Nanobody variants against a Thermotogales DUF4214 protein

The target was a DUF4214 domain-containing protein from Thermotogales, possibly a single domain of it. Its site was almost entirely helical, mixing aliphatic and aromatic side chains with charged ones.

Target sequence: MEELKAIASACITDNRIYEIVYTISRMSEGDLQNFRSKVVGYFMARNSPEDMEAYKFYKIILEDENAKKVLELYEEIKNRKGQ

Starting nanobody: EVQLVESGGGVVQPGGSLRLSCAASGFTLSDYDLYWYRQAAGIERELIASILIEDLIIYVDSVKGRFTISRDNSENTMYLQMNSLRAEDTGLYYCAAITIQRGRGSNSYWGQGTLVTVSS

In silico complex, binder last:
Amino acid sequence: MEELKAIASACITDNRIYEIVYTISRMSEGDLQNFRSKVVGYFMARNSPEDMEAYKFYKIILEDENAKKVLELYEEIKNRKGQ
Amino acid sequence: EVQLVESGGGVVQPGGSLRLSCAASGFTLSDYDLYWYRQAAGIERELIASILIEDLIIYVDSVKGRFTISRDNSENTMYLQMNSLRAEDTGLYYCAAITIQRGRGSNSYWGQGTLVTVSS
């Protein structure tokens, strides 16, 4: 939950994060499962600090319905600040 | 010069087809997640298609079967083939190249948009 709140706050301040989360949130379960496998393969040969941070992000956002949960939190935060 | 430029928009009748291009210069498209969006007047921007890492292609339901996204690495260009166009497809179409990793160059590039109007 704290990780999801952090990502939602990042969506407010970093449009790149928002766009990626939004794309993942629209995936069917089959596409999501396929993307999980591709993410693992992509990052297995990568070990820079930036790659490790990116992998951590994808691992969190691809679990369960976490992308949709993040967008719900994003809208809650945005509505409170937009006031 | 670094830029991402859309082209191919225009006016077309319902049922018609258009092919949009998104040409990159100054950076390599295959290093990025690639997106097509559209925005109709008075409505928030809508993601419609993407090519993600390891060439995973995703469409939203409203365009599945009608639109095809592709990339030609030798031309450093992404395409959106739009068939069976409907009035609700009218809008300004943008492409974007986005990564959350530090790659060569910027972490995001956006085009200016190309207008698609579907009307009889």

All structures were models, and every binding outcome was predicted from them rather than measured. Numbering is sequential along each chain.

Initially, the binder's CDR2 lay against target F35, K38 and Y42, its CDR3 reached target R16, I20 and F57, and its framework met target E19, Y22 and T23. Each mutant was built on the best design so far and compared with it.

I100→Y/R102→Y was predicted to be harmful. Binder I100 had nestled among target I17, I20, A54, F57 and Y58, while R102 touched target E50. The mutant could not be placed reliably. Tyrosine may have been too bulky at 100, but neither substitution was tested alone.

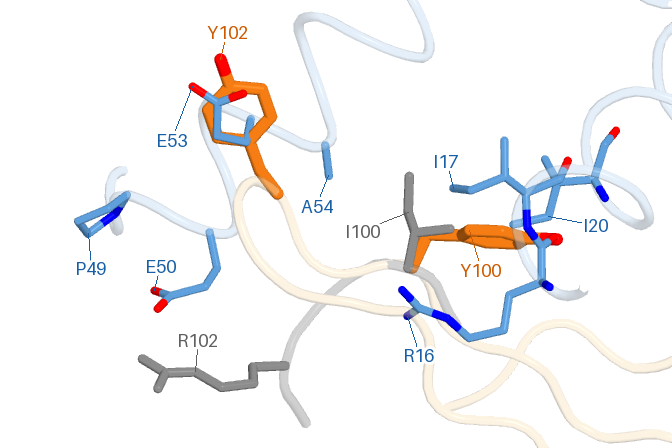
I100→Y/R102→Y on the earlier pose, with old side chains gray, new ones orange and target residues, including I17, I20 and E50, blue. Only one of the repeated predictions is pictured each time, with dashes for its possible hydrogen bonds; the text counts only contacts that most of the models share.

With Y35→Q/I58→V, computed binding went down. Binder Y35 had rested on target T23, and I58 on target M27 and D31. Both replacements were smaller and perhaps sacrificed packing, though no dependable pose was available to check.

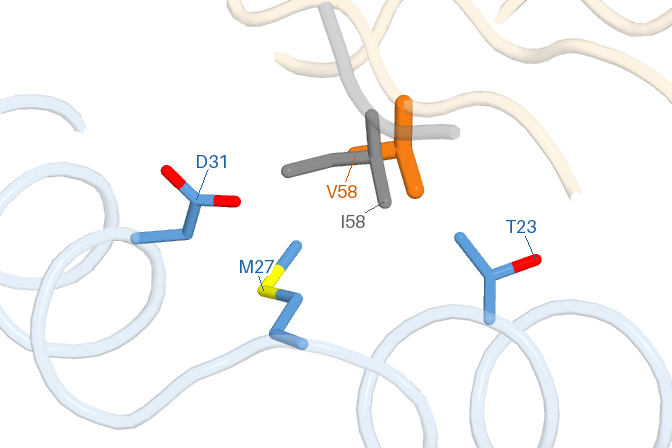
I58→V beside target T23, M27 and D31.

L56→F/R102→N made the modelled interaction much stronger. In CDR2, L56 had touched target F35 and K38; phenylalanine covered D31, N34 and F35. Binder N102 made no steady contact in place of arginine's with target E50, and binder E54 lost its backbone hydrogen bond to target K38. The broad ring plausibly fitted the helix better, although either substitution could have contributed. Both were carried forward.

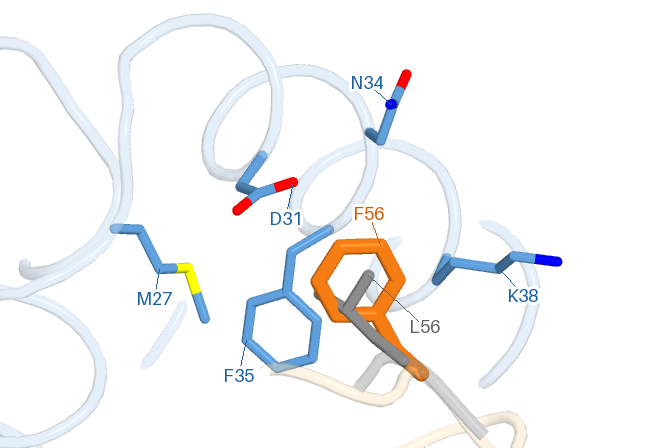
L56→F with target D31, N34, F35 and K38.

T99→Q was expected to reduce affinity sharply. This CDR3 threonine had made a backbone hydrogen bond to target R16, and the mutant had no convincing pose. Threonine's branched side chain may have held the loop in shape for that bond.

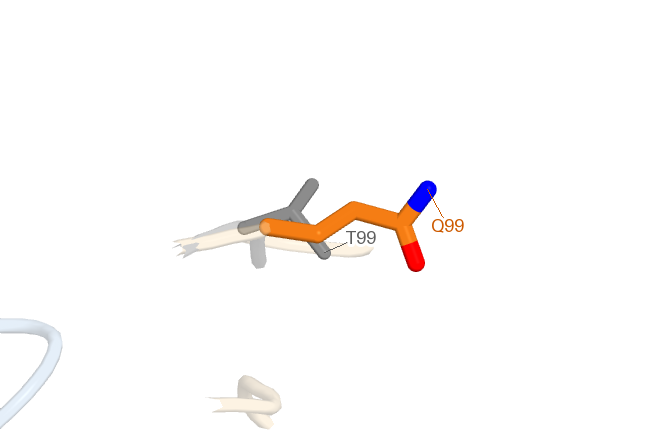
T99→Q laid onto the earlier pose.

Computed binding fell steeply with E54→Y. The CDR2 glutamate had lain against target K38 and Y42, so losing a negative charge beside the lysine was one possible cause. The new complex was too uncertain to interpret.

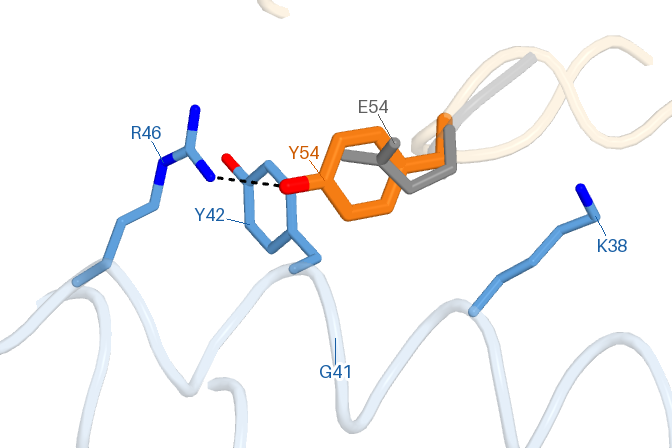
E54→Y near target K38, Y42 and R46.

F56→M weakened the modelled interaction. Methionine kept the contacts with target D31, N34 and F35 and added K38, while binder I58 shifted from target T23 to D31. A rigid, flat ring apparently suited this surface better than a flexible chain that touched more residues.

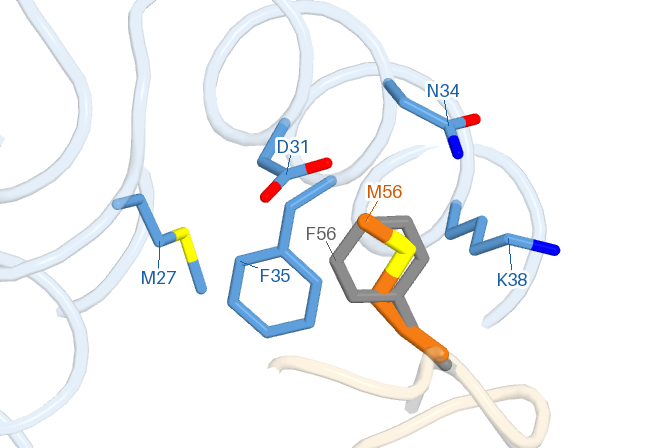
F56→M with target D31, N34, F35 and K38.

Y35→R/I98→Y was predicted to be very harmful. Binder Y35 had contacted target T23, and I98 had packed against target R16, E19 and I20. No reliable pose emerged; burying a charge or crowding this helix could each have been responsible.

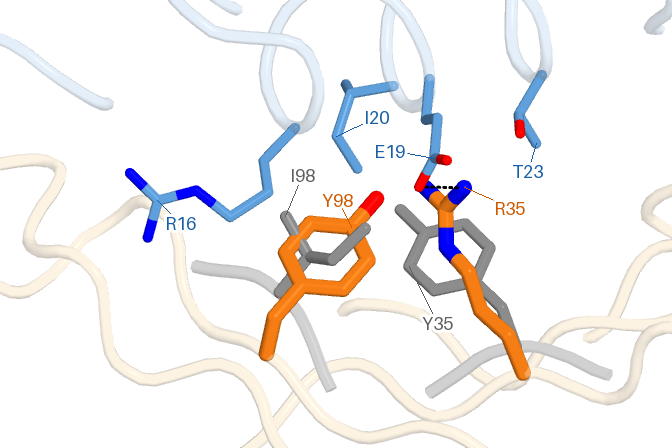
Y35→R/I98→Y facing target R16, E19, I20 and T23.

S106→N left computed binding about the same and was not kept. The CDR3 serine's hydrogen bond to target R16 disappeared with no steady replacement, as did packing by binder S108 on that arginine. Those contacts seemed dispensable.

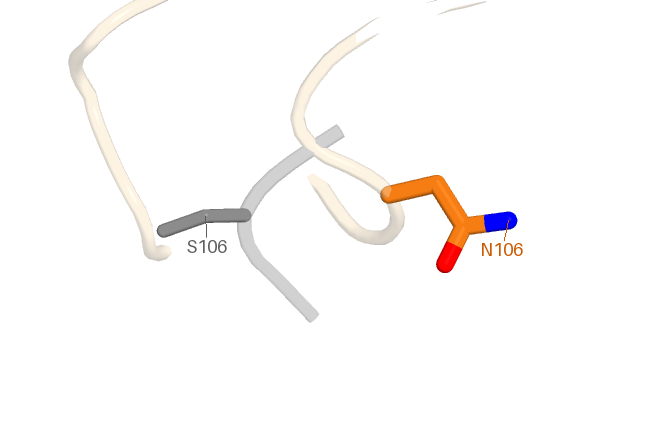
S106→N, with the previous binder laid onto the new pose.

The modelled interaction became far weaker with I53→E. In CDR2, I53 had sat among target F35, Y42, F43 and Y58. A carboxylate would probably pay heavily to shed water among these rings, though the mutant's placement was uncertain.

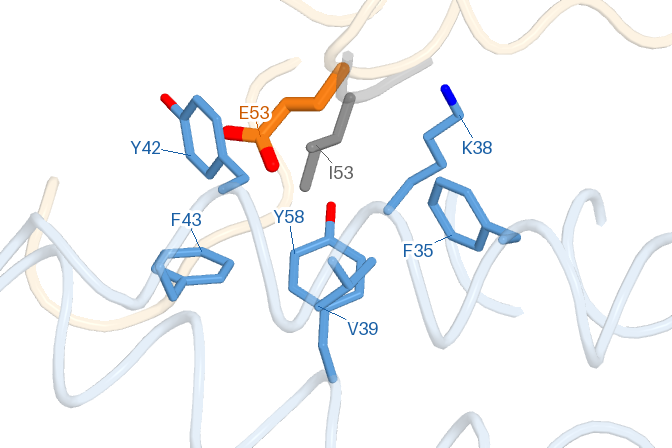
I53→E on the earlier pose, amid target F35, Y42, F43 and Y58.

Y35→M was expected to reduce affinity greatly. The CDR1 tyrosine had leaned on target T23, whereas methionine only grazed E19 and I20. Binder Q101 also lost its hydrogen bond and packing with target Y42, and framework W110 left target E19. The tyrosine may therefore have braced the wider interface.

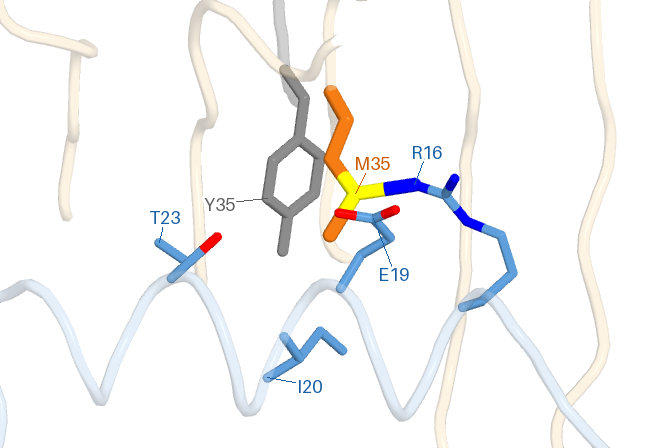
Y35→M beside target E19, I20 and T23.

N107→G was predicted to be harmless, with no gain, and was not adopted. The CDR3 asparagine had only brushed target R16, and glycine made no lasting contact. The pose changed, however, which limited what could be inferred about the original interface.

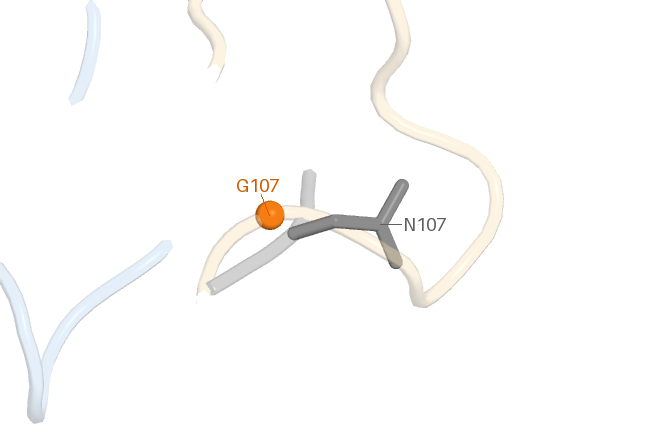
N107→G, with the previous binder superposed on the new pose.

For I100→V/G103→S, computed binding dropped a long way. Binder I100 had packed against target I17, I20, A54 and F57, while G103 skimmed target E50. The model gave no trustworthy pose. Valine may have underfilled the hydrophobic patch, or serine may have restricted the CDR3 backbone.

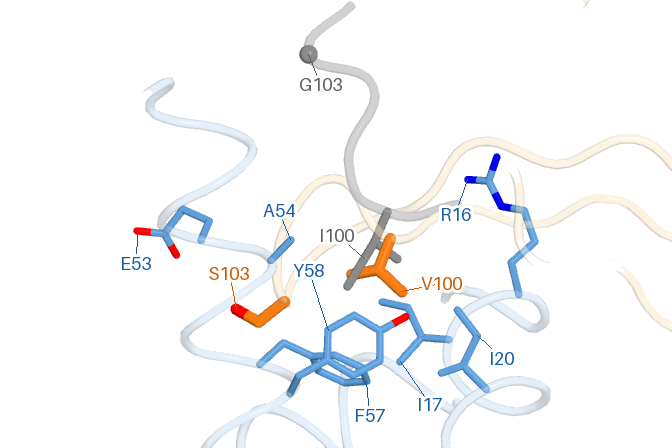
I100→V/G103→S near target I17, I20, A54 and F57.

I58→F was predicted to be helpful and became part of the best design so far. The CDR2 phenylalanine retained isoleucine's contacts with target T23 and M27 and also reached R26. Packing a ring along methionine and arginine side chains may have outweighed losses elsewhere, including binder D33's hydrogen bond to target Y58.

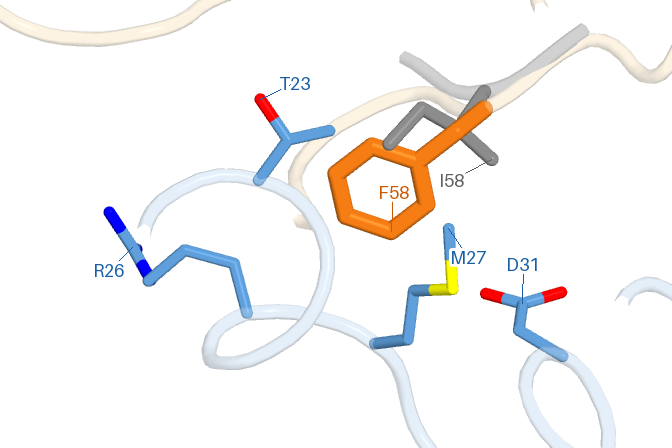
I58→F with target T23, R26 and M27.

I53→V/F56→S made little difference to computed binding and was set aside. Binder position 53 lost its packing on target V39, Y42, F43 and Y58, and position 56 exchanged the patch around target F35 for a hydrogen bond to E63. Because the nanobody sat differently, this did not show that small residues sufficed in the original pose.

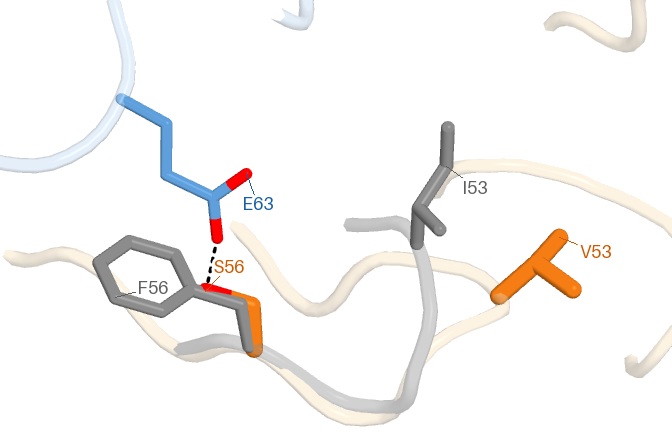
I53→V/F56→S and target E63, with the previous binder laid onto the new pose.

I53→Y/I100→M was expected to enhance affinity, and both substitutions were kept. Binder Y53 traded target V39 for F35 while retaining Y42, F43 and Y58. Binder M100 traded target R16 and I17 for I20 while retaining A54, F57 and Y58. Nearby, binder I98 gained packing on target I20, and Q101 on target Y42. Ring-to-ring packing and methionine's adaptable shape were both plausible contributors.

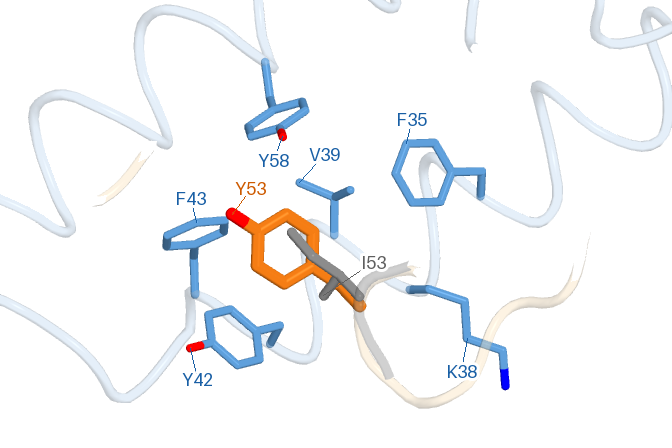
I53→Y among target F35, Y42, F43 and Y58.

F56→L/I98→V left the modelled interaction much weaker. Binder F56 had spanned target M27, D31, N34, F35 and K38, but leucine found no steady partner in an altered pose. Binder position 98 moved from target R16, E19 and I20 to M44 and Y55. Trimming two packing residues may have undermined the original arrangement.

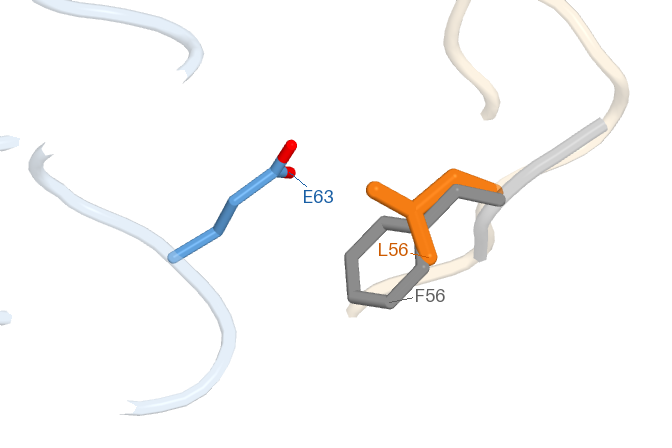
F56→L and target E63, with the previous binder superposed on the new pose.

F58→Y/T99→Q was predicted to be strongly harmful. The pose changed: binder position 58 left target R26 and M27 to hydrogen-bond with R36, and position 99 lost its backbone bond to target R16, merely grazing M52. Since T99→Q had fared badly alone, the tyrosine's effect remained unclear.

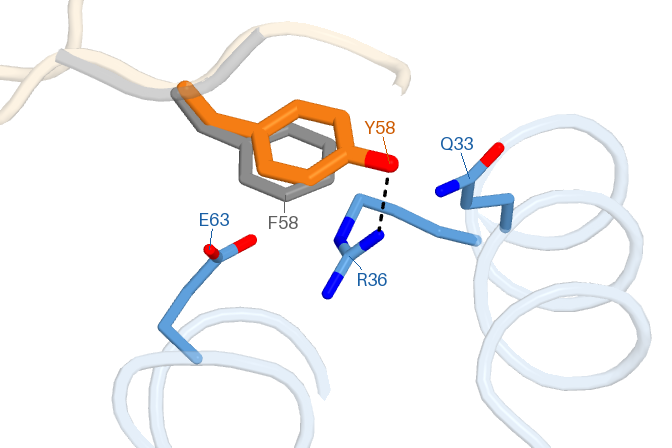
F58→Y near target Q33, R36 and E63, with the previous binder laid onto the new pose.

Computed binding went down markedly with Y53→I/Q101→Y. Binder position 53 gave up target F35 and F43 for V39. In CDR3, Y101 still packed on target Y42 and F43 and added A54, but lacked glutamine's hydrogen bonds to Y42 and D51. Binder M100 lost target A54 and Y58, suggesting crowding by the new ring, although the two substitutions were not separated.

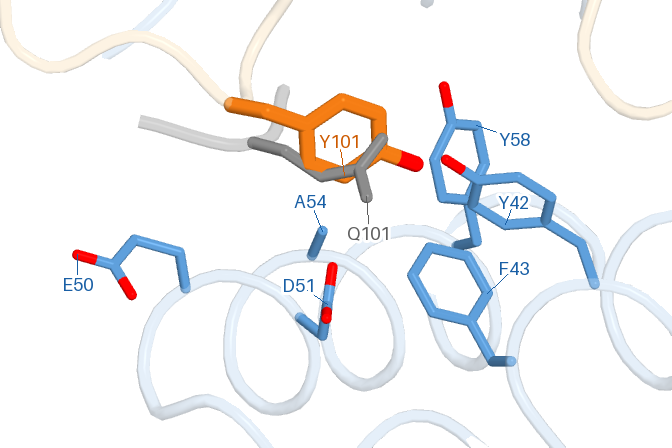
Q101→Y with target Y42, F43, D51 and A54.

T99→N/N107→G was expected to reduce affinity severely. Both CDR3 positions left target R16 and, in a different pose, only brushed target M52 and N47, respectively. N107→G had been neutral in an earlier background, so loss of the branched threonine was the likelier cause.

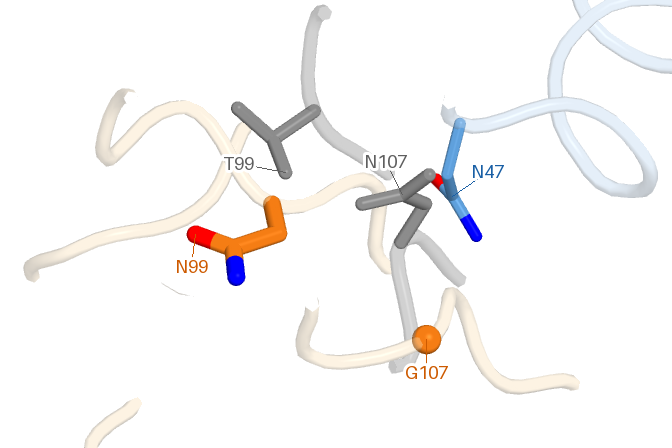
T99→N/N107→G and target N47, with the previous binder superposed on the new pose.

The best design overall carried I53→Y/L56→F/I58→F/I100→M/R102→N. Its interface was modelled with confidence, and its predicted binding was far stronger than that of the start.

Final sequence: EVQLVESGGGVVQPGGSLRLSCAASGFTLSDYDLYWYRQAAGIERELIASILYEDFIFYVDSVKGRFTISRDNSENTMYLQMNSLRAEDTGLYYCAAITMQNGRGSNSYWGQGTLVTVSS

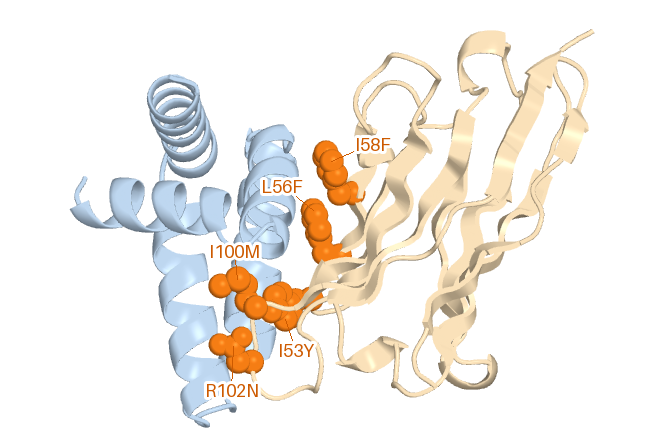
The final complex, with the target pale blue, the binder pale orange and side chains that differ from the start as orange spheres.

The predictions favored an aromatic CDR2: Y53 among target F35, Y42, F43 and Y58, F56 along the helix bearing target D31 to K38, and F58 against target R26 and M27. In CDR3 they favored hydrophobic I98 and M100 around target I20, T99 with its backbone bond to target R16, and polar Q101 bonded to target Y42 and D51. Binder N102 also hydrogen-bonded to target R16 in the final model. Support for Y53, I98, M100, Q101 and N102 came from paired substitutions and was less direct.

The models also favored keeping binder Y35 on target T23 and acidic E54 beside target K38. Framework Y37, R45 and W110 held target E19 through a hydrogen bond, a salt bridge and packing, but were never varied. The changes to avoid in the binder, by these predictions, were a negative charge at 53, tyrosine at 54, methionine in place of the rings at 35 or 56, and an amide side chain at 99.